Single-residue swaps in a nanobody against an archaeal CRM domain-containing protein

The target is a CRM domain-containing protein from Archaea: MLQQKEIQLGKKGITPEFIKDIENRLEKHRNITLKVGVLKSIRPEGKADVKKYADELVEKLGEKYTVKTLGFSIFLRKWRKARVPKE

The starting nanobody, numbered sequentially along the chain, is: QVQLVESGGGVVQPGRSLRLSCAASGFTGSIPEMGWYRQAPGKQRELVASIRTYTGDTNYADSVKGRFTISRDNSKNTMYLQMNSLKPEDTAVYYCARLVLLSAIRQRFETYWGQGTQVTVSS

Nothing here is measured; all structures and effects on binding are computed predictions.

For the Y54R variant, predicted binding strength shrinks sharply. In the starting design, Y54 of CDR2 lies against target T15, P16, I19 and K60, and hydrogen-bonds to K60 and the I14 backbone. With arginine, the complex cannot be modelled reliably. A flexible, positive side chain probably suits this largely nonpolar patch poorly, especially beside a lysine. The starting design remains the template, the running best on which each swap is made.

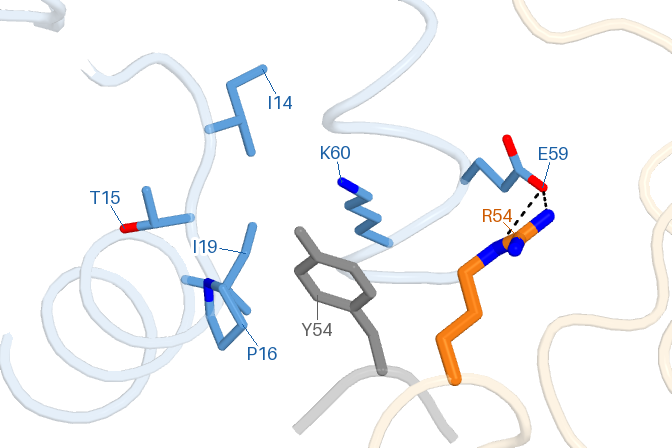
Y54R near target I14, T15, P16, I19, E59 and K60, with the old side chain gray, the new one orange and target residues blue. Dashes in these pictures mark polar contacts in a single prediction; the discussion ignores those that don't recur across predictions.

Once L101N is introduced, the modelled interaction weakens greatly. L101 in CDR3 rests on target E59, while the asparagine variant finds no convincing placement. Leucine may cover the hydrocarbon stem of the glutamate in a way a polar amide cannot.

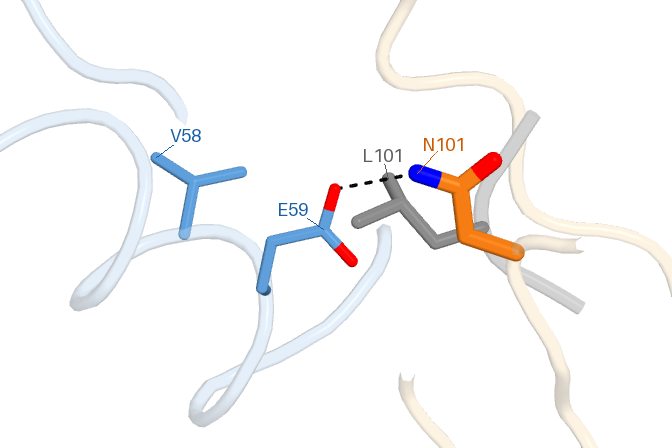
L101N beside target V58 and E59.

A104N is evaluated next, and the predicted effect is neutral. A104 in CDR3 sits against target D55. Asparagine keeps that contact, reaches V58 and hydrogen-bonds to the D55 backbone, but binder S30 loses its hydrogen bond to target E59. Gain and loss may offset each other, and the template keeps alanine.

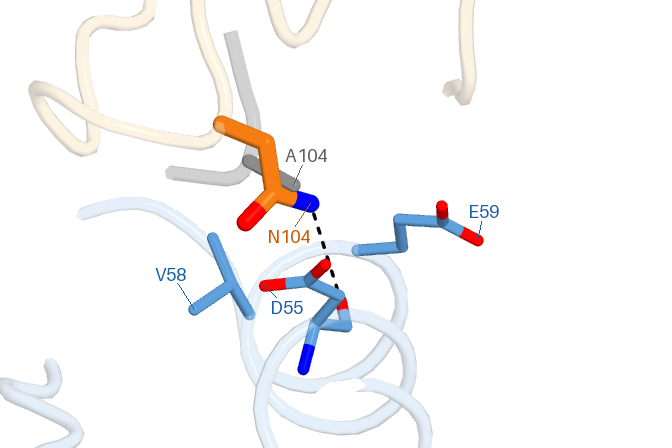
A104N with target D55, V58 and E59.

Taken on its own, T111D is predicted to disfavor binding strongly. T111 in CDR3 has no consistent contact with the target, and the variant gives no dependable bound structure, so contacts do not explain the drop. The added charge might disturb the conformation of the loop. Threonine stays.

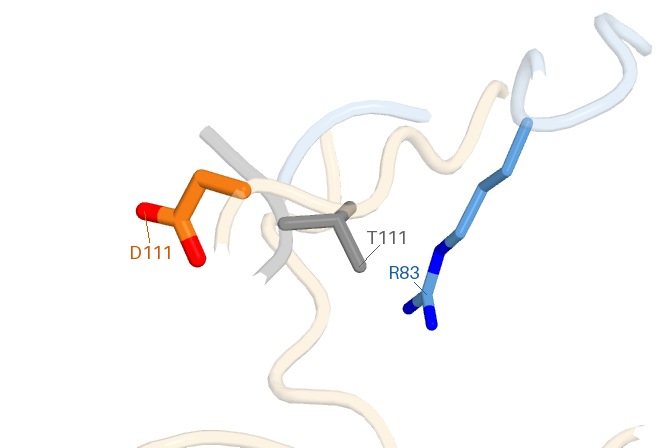
T111D, laid onto the template's pose, with target R83.

When E33D is applied, binding is expected to weaken severely. E33 in CDR1 also lacks a stable partner on the target, and the variant's bound position is uncertain. Contacts again offer no explanation. The swap preserves charge and only shortens the side chain, so reach or local backbone preference may matter. The template is unchanged.

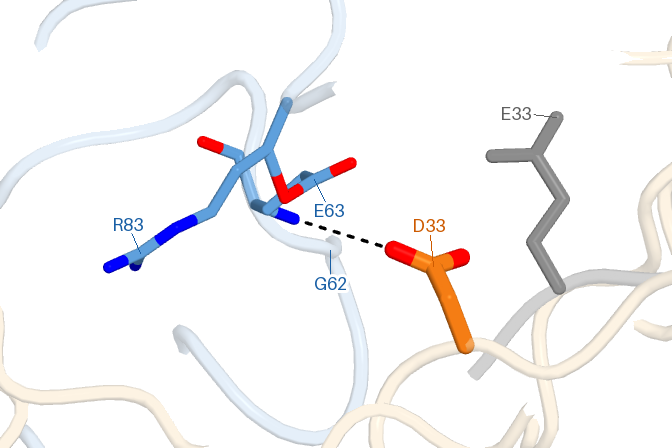
E33D with target G62, E63 and R83.

For the Y54F variant, computed binding strength grows. Removing the hydroxyl gives up the hydrogen bonds to target I14 and K60, yet the ring still lies against T15, P16, I19 and K60 and now against I14 too. Binder framework residues Y37 and W113 also meet target P85. The patch seems to prefer a plain hydrophobic ring, perhaps because the hydroxyl's bonds do not repay the cost of removing it from water. F54 enters the template.

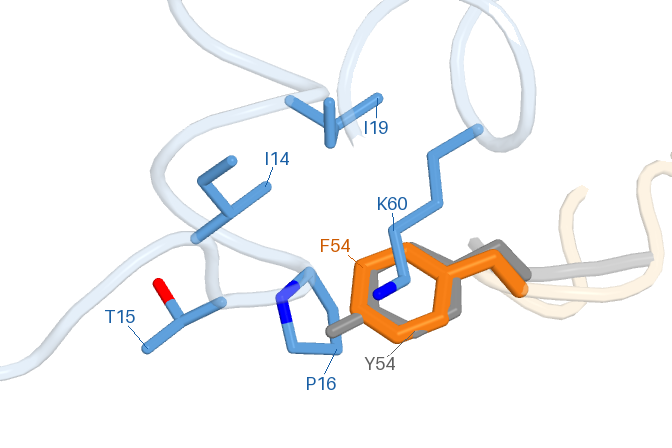
Y54F among target I14, T15, P16, I19 and K60.

Once P32N is introduced, the predicted interaction persists essentially unaltered. In the current template, P32 of CDR1 only grazes target E59 and G62. Asparagine adds a hydrogen bond to the E59 backbone, which may simply replace bonding to water and so bring little net gain. Proline is retained.

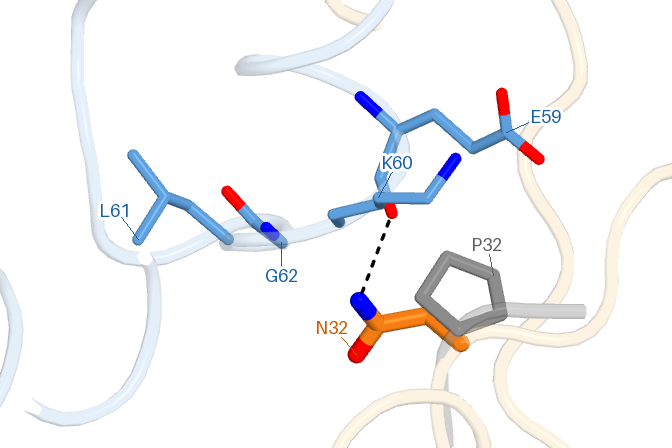
P32N beside target E59, K60, L61 and G62.

For P32I, the computed call is strongly unfavorable. Proline's light contact with target E59 and G62 gives way to a complex with no reliable arrangement. Since asparagine is tolerated, losing the proline ring is unlikely to be the cause in itself. Isoleucine's combination of length and branching may crowd the site, and the swap is dropped.

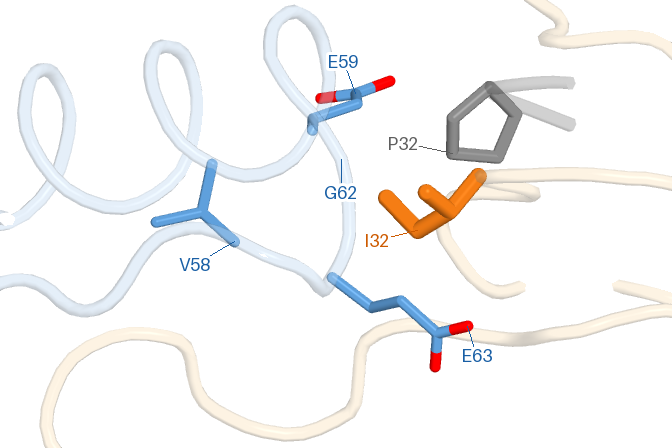
P32I with target V58, E59, G62 and E63.

By itself, P32V appears binding-neutral in the prediction. Valine brushes target E59 and G62 much as proline does. It branches like isoleucine but is one carbon smaller, which suggests a tight limit on branched bulk here. The template keeps P32.

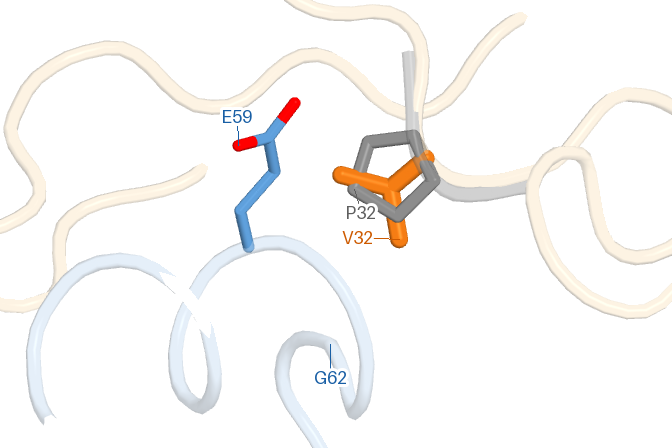
P32V next to target E59 and G62.

When T55W is applied, the modelled association weakens. T55 in CDR2 lies on target I19 and K20. Tryptophan leaves K20, spreads over T15, P16, I19 and K60, and hydrogen-bonds to the K60 backbone. Meanwhile, binder R52 loses its hydrogen bonds to the backbone of target K60 and L61, and binder F54 trades target I14 for E59. The large indole seems to compete with its neighbors for the same surface, so threonine stays.

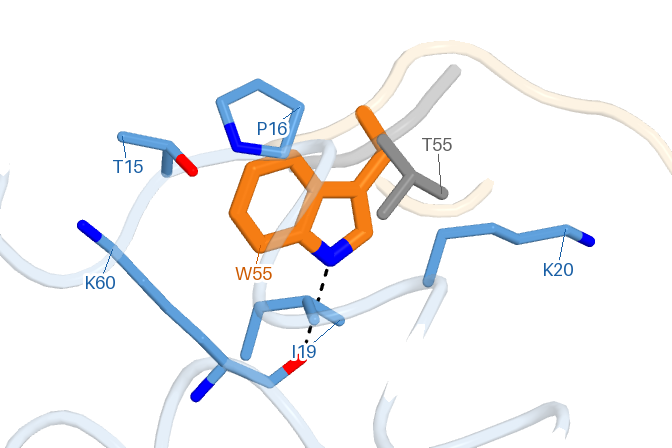
T55W among target T15, P16, I19, K20 and K60.

For the D57R variant, the predicted strength of binding grows. D57 in CDR2 forms a salt bridge with target K20 but sits near the like charge of E23. Arginine pairs with E23, hydrogen-bonds to N24 and lies along K20. Elsewhere, binder T55 gains contact with target P16, while binder Y37 and W113 leave target P85. Turning repulsion from E23 into attraction is the likely benefit. R57 joins F54 in the template.

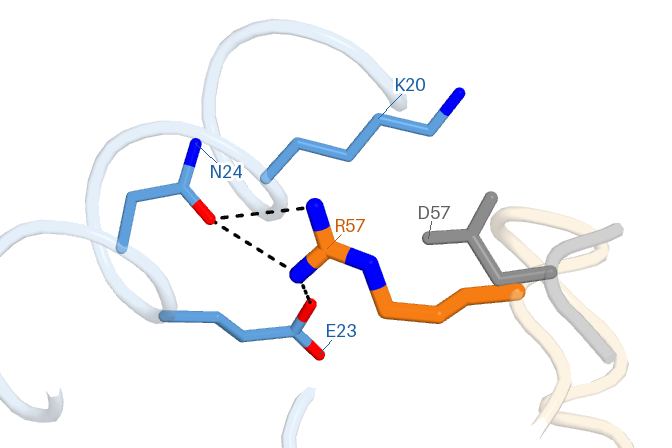
D57R with target K20, E23 and N24.

Once R57E is introduced, the computed interaction weakens. Glutamate loses arginine's contacts with target K20, E23 and N24 and returns a negative charge to the neighborhood of E23. Both acidic residues thus fare worse than arginine, suggesting that E23 matters more than K20 in setting the preferred charge. R57 is kept.

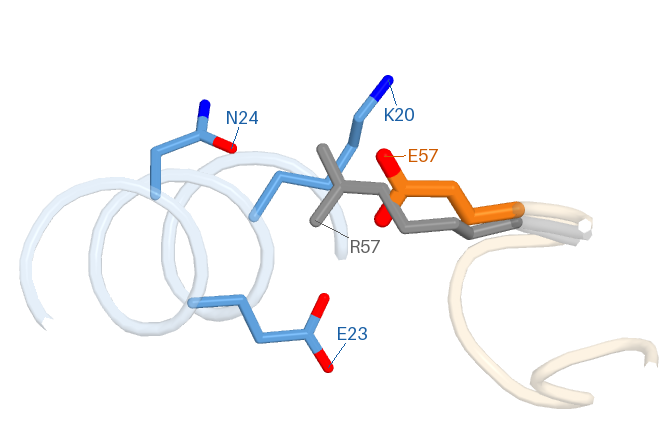
R57E with target K20, E23 and N24.

F54T is evaluated, and the prediction is highly unfavorable. The template's ring covers target T15, P16, I19 and K60, whereas the threonine variant cannot be placed with confidence. A small polar side chain probably cannot span this patch. Together with Y54R, this points to a need for a broad nonpolar face, and F54 remains.

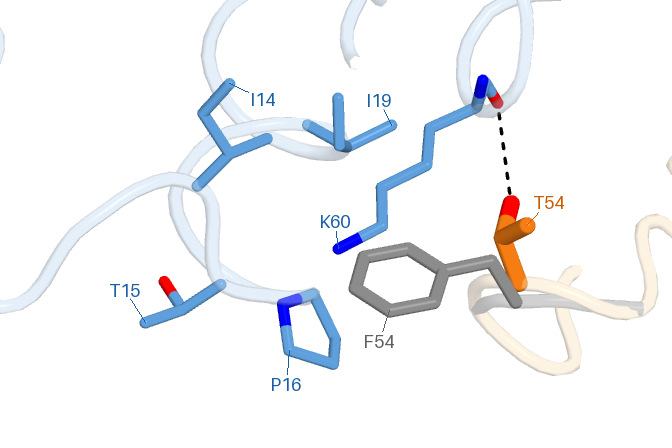
F54T among target I14, T15, P16, I19 and K60.

Taken alone, L99R is predicted to disfavor binding. L99 in CDR3 leans on target E63. Arginine preserves that contact and adds a salt bridge to it, and binder T111 reaches target P85. However, the salt bridge between binder R52 and target E23 disappears. The new ion pair may not make up for that loss or for leucine's compact fit. Leucine stays.

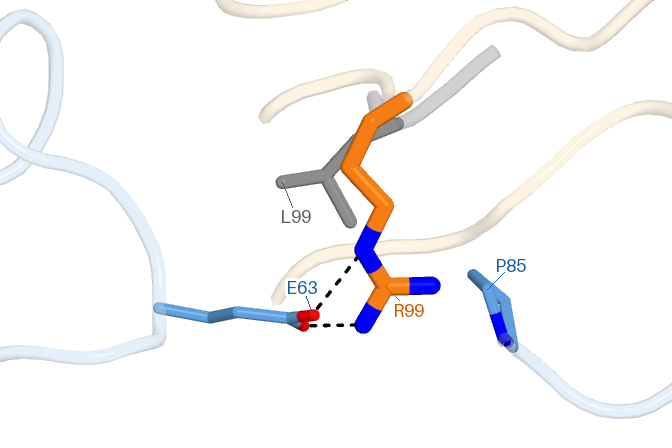
L99R with target E63 and P85.

When F54Y is applied, binding is expected to weaken greatly. The restored tyrosine touches the same target T15, P16, I19 and K60 and regains its hydrogen bonds to K60 and the I14 backbone. Binder P32 settles against target G62, but binder R57 no longer lies along target K20. The hydroxyl may impose a less favorable seating of CDR2. Phenylalanine outranks tyrosine with either D57 or R57 present, and it is retained.

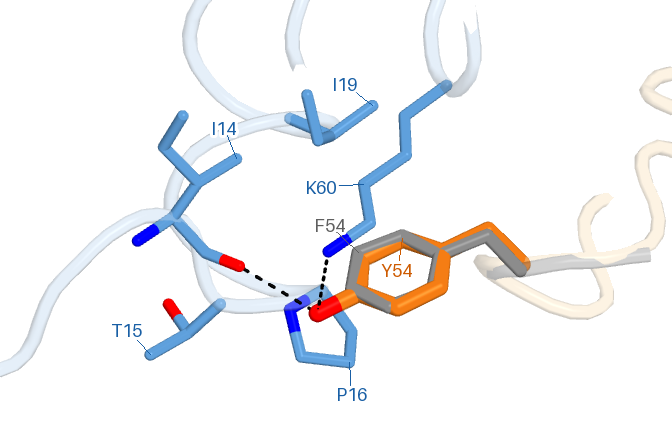
F54Y among target I14, T15, P16, I19 and K60.

For the I105P variant, modelled binding strength increases. I105 in CDR3 only skims target K51 and D55, whereas proline rests against D55. Proline also restricts the backbone, so it may hold the loop near its bound shape while replacing a hydrophobic side chain that does little at the interface. P105 is carried forward with F54 and R57.

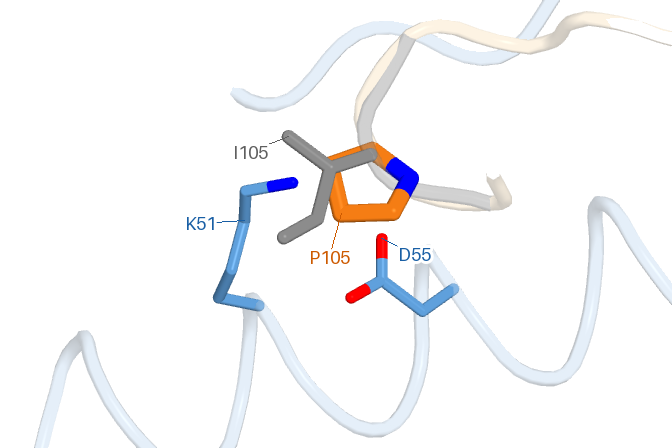
I105P beside target K51 and D55.

Once R57Y is introduced, the predicted interaction weakens. Tyrosine still lies against target K20, but the salt bridge to E23 and the hydrogen bond to N24 are gone. Contact with K20 alone seems unable to replace arginine's polar interactions, and the template keeps R57.

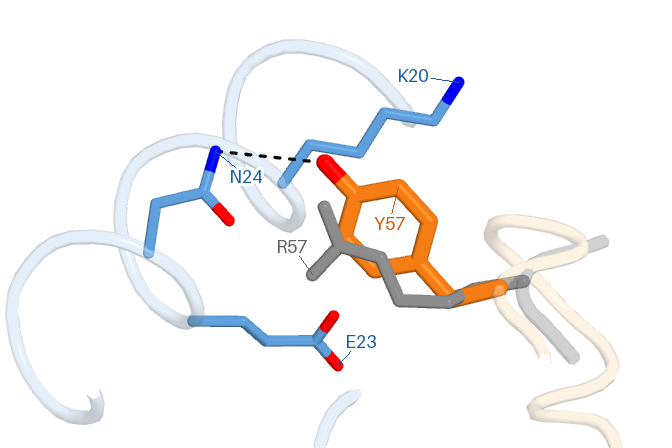
R57Y with target K20, E23 and N24.

For F109R, the computed effect is severely unfavorable. F109 in CDR3 covers target V58, G62 and E63, and no trustworthy complex emerges with arginine. Valine and the exposed backbone at glycine plausibly form a shallow seat for a flat ring, which a charged chain would fill poorly even with E63 nearby. F109 stays.

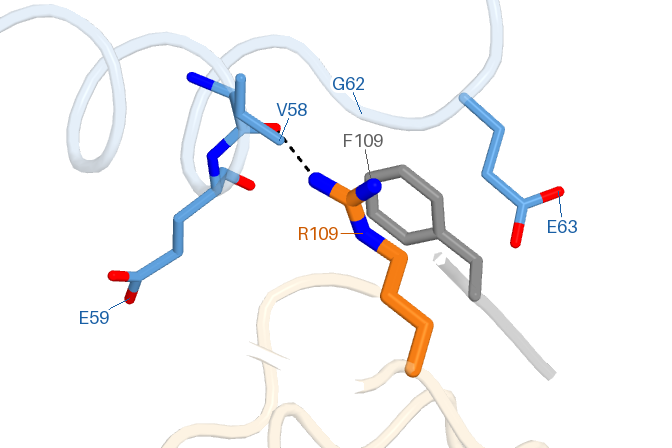
F109R with target V58, E59, G62 and E63.

On its own, L99F appears to reduce predicted binding. Leucine sits against target E63, while phenylalanine makes only marginal contact despite its greater size. As arginine also falls short, this position may be best served by a compact aliphatic shape. The swap is not kept.

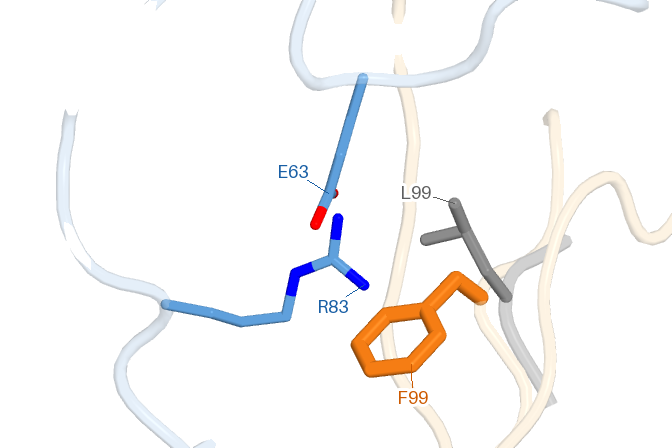
L99F with target E63 and R83.

The best design carries Y54F, D57R and I105P. Its predicted binding is far better than that of the starting nanobody, and its interface is modelled with moderate confidence.

Its sequence is: QVQLVESGGGVVQPGRSLRLSCAASGFTGSIPEMGWYRQAPGKQRELVASIRTFTGRTNYADSVKGRFTISRDNSKNTMYLQMNSLKPEDTAVYYCARLVLLSAPRQRFETYWGQGTQVTVSS

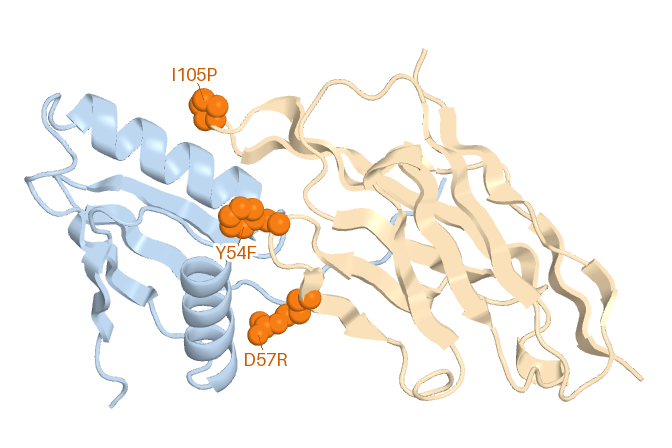
The whole final complex, with the target pale blue, the binder pale orange and the side chains that differ from the start as orange spheres.

The predictions favor an interface carried mainly by CDR2 and CDR3. In CDR2, they favor phenylalanine at 54, an aromatic ring without a hydroxyl, over target I14, T15, P16, I19 and K60. Beside it they prefer a small residue such as threonine at 55, and arginine at 57 to engage target K20, E23 and N24. Binder R52 pairs with E23 and bonds to the backbone of target K60 and L61. It is never swapped, but variants that disturb these contacts rank lower.

In CDR3, the predictions favor nonpolar side chains even against acidic target residues: leucine at 99 on E63, leucine at 101 on E59, proline at 105 on D55, and phenylalanine at 109 across V58, G62 and E63. The final model also has hydrogen bonds from binder Q107 to the target V67 backbone and from binder S30 to target E59, with framework Y37 and W113 against target V84 and P85 respectively, though no variant tests these positions.

The predictions argue against a negative charge at binder 57 or 111, tryptophan at 55, isoleucine at 32, shortening E33, and polar or charged replacements for F54, L99, L101 or F109. An added hydrogen bond or salt bridge brings no predicted gain at 32, 54, 55, 99 or 104. New polar contacts are favored at 57, where the swap also removes a clash of like charges.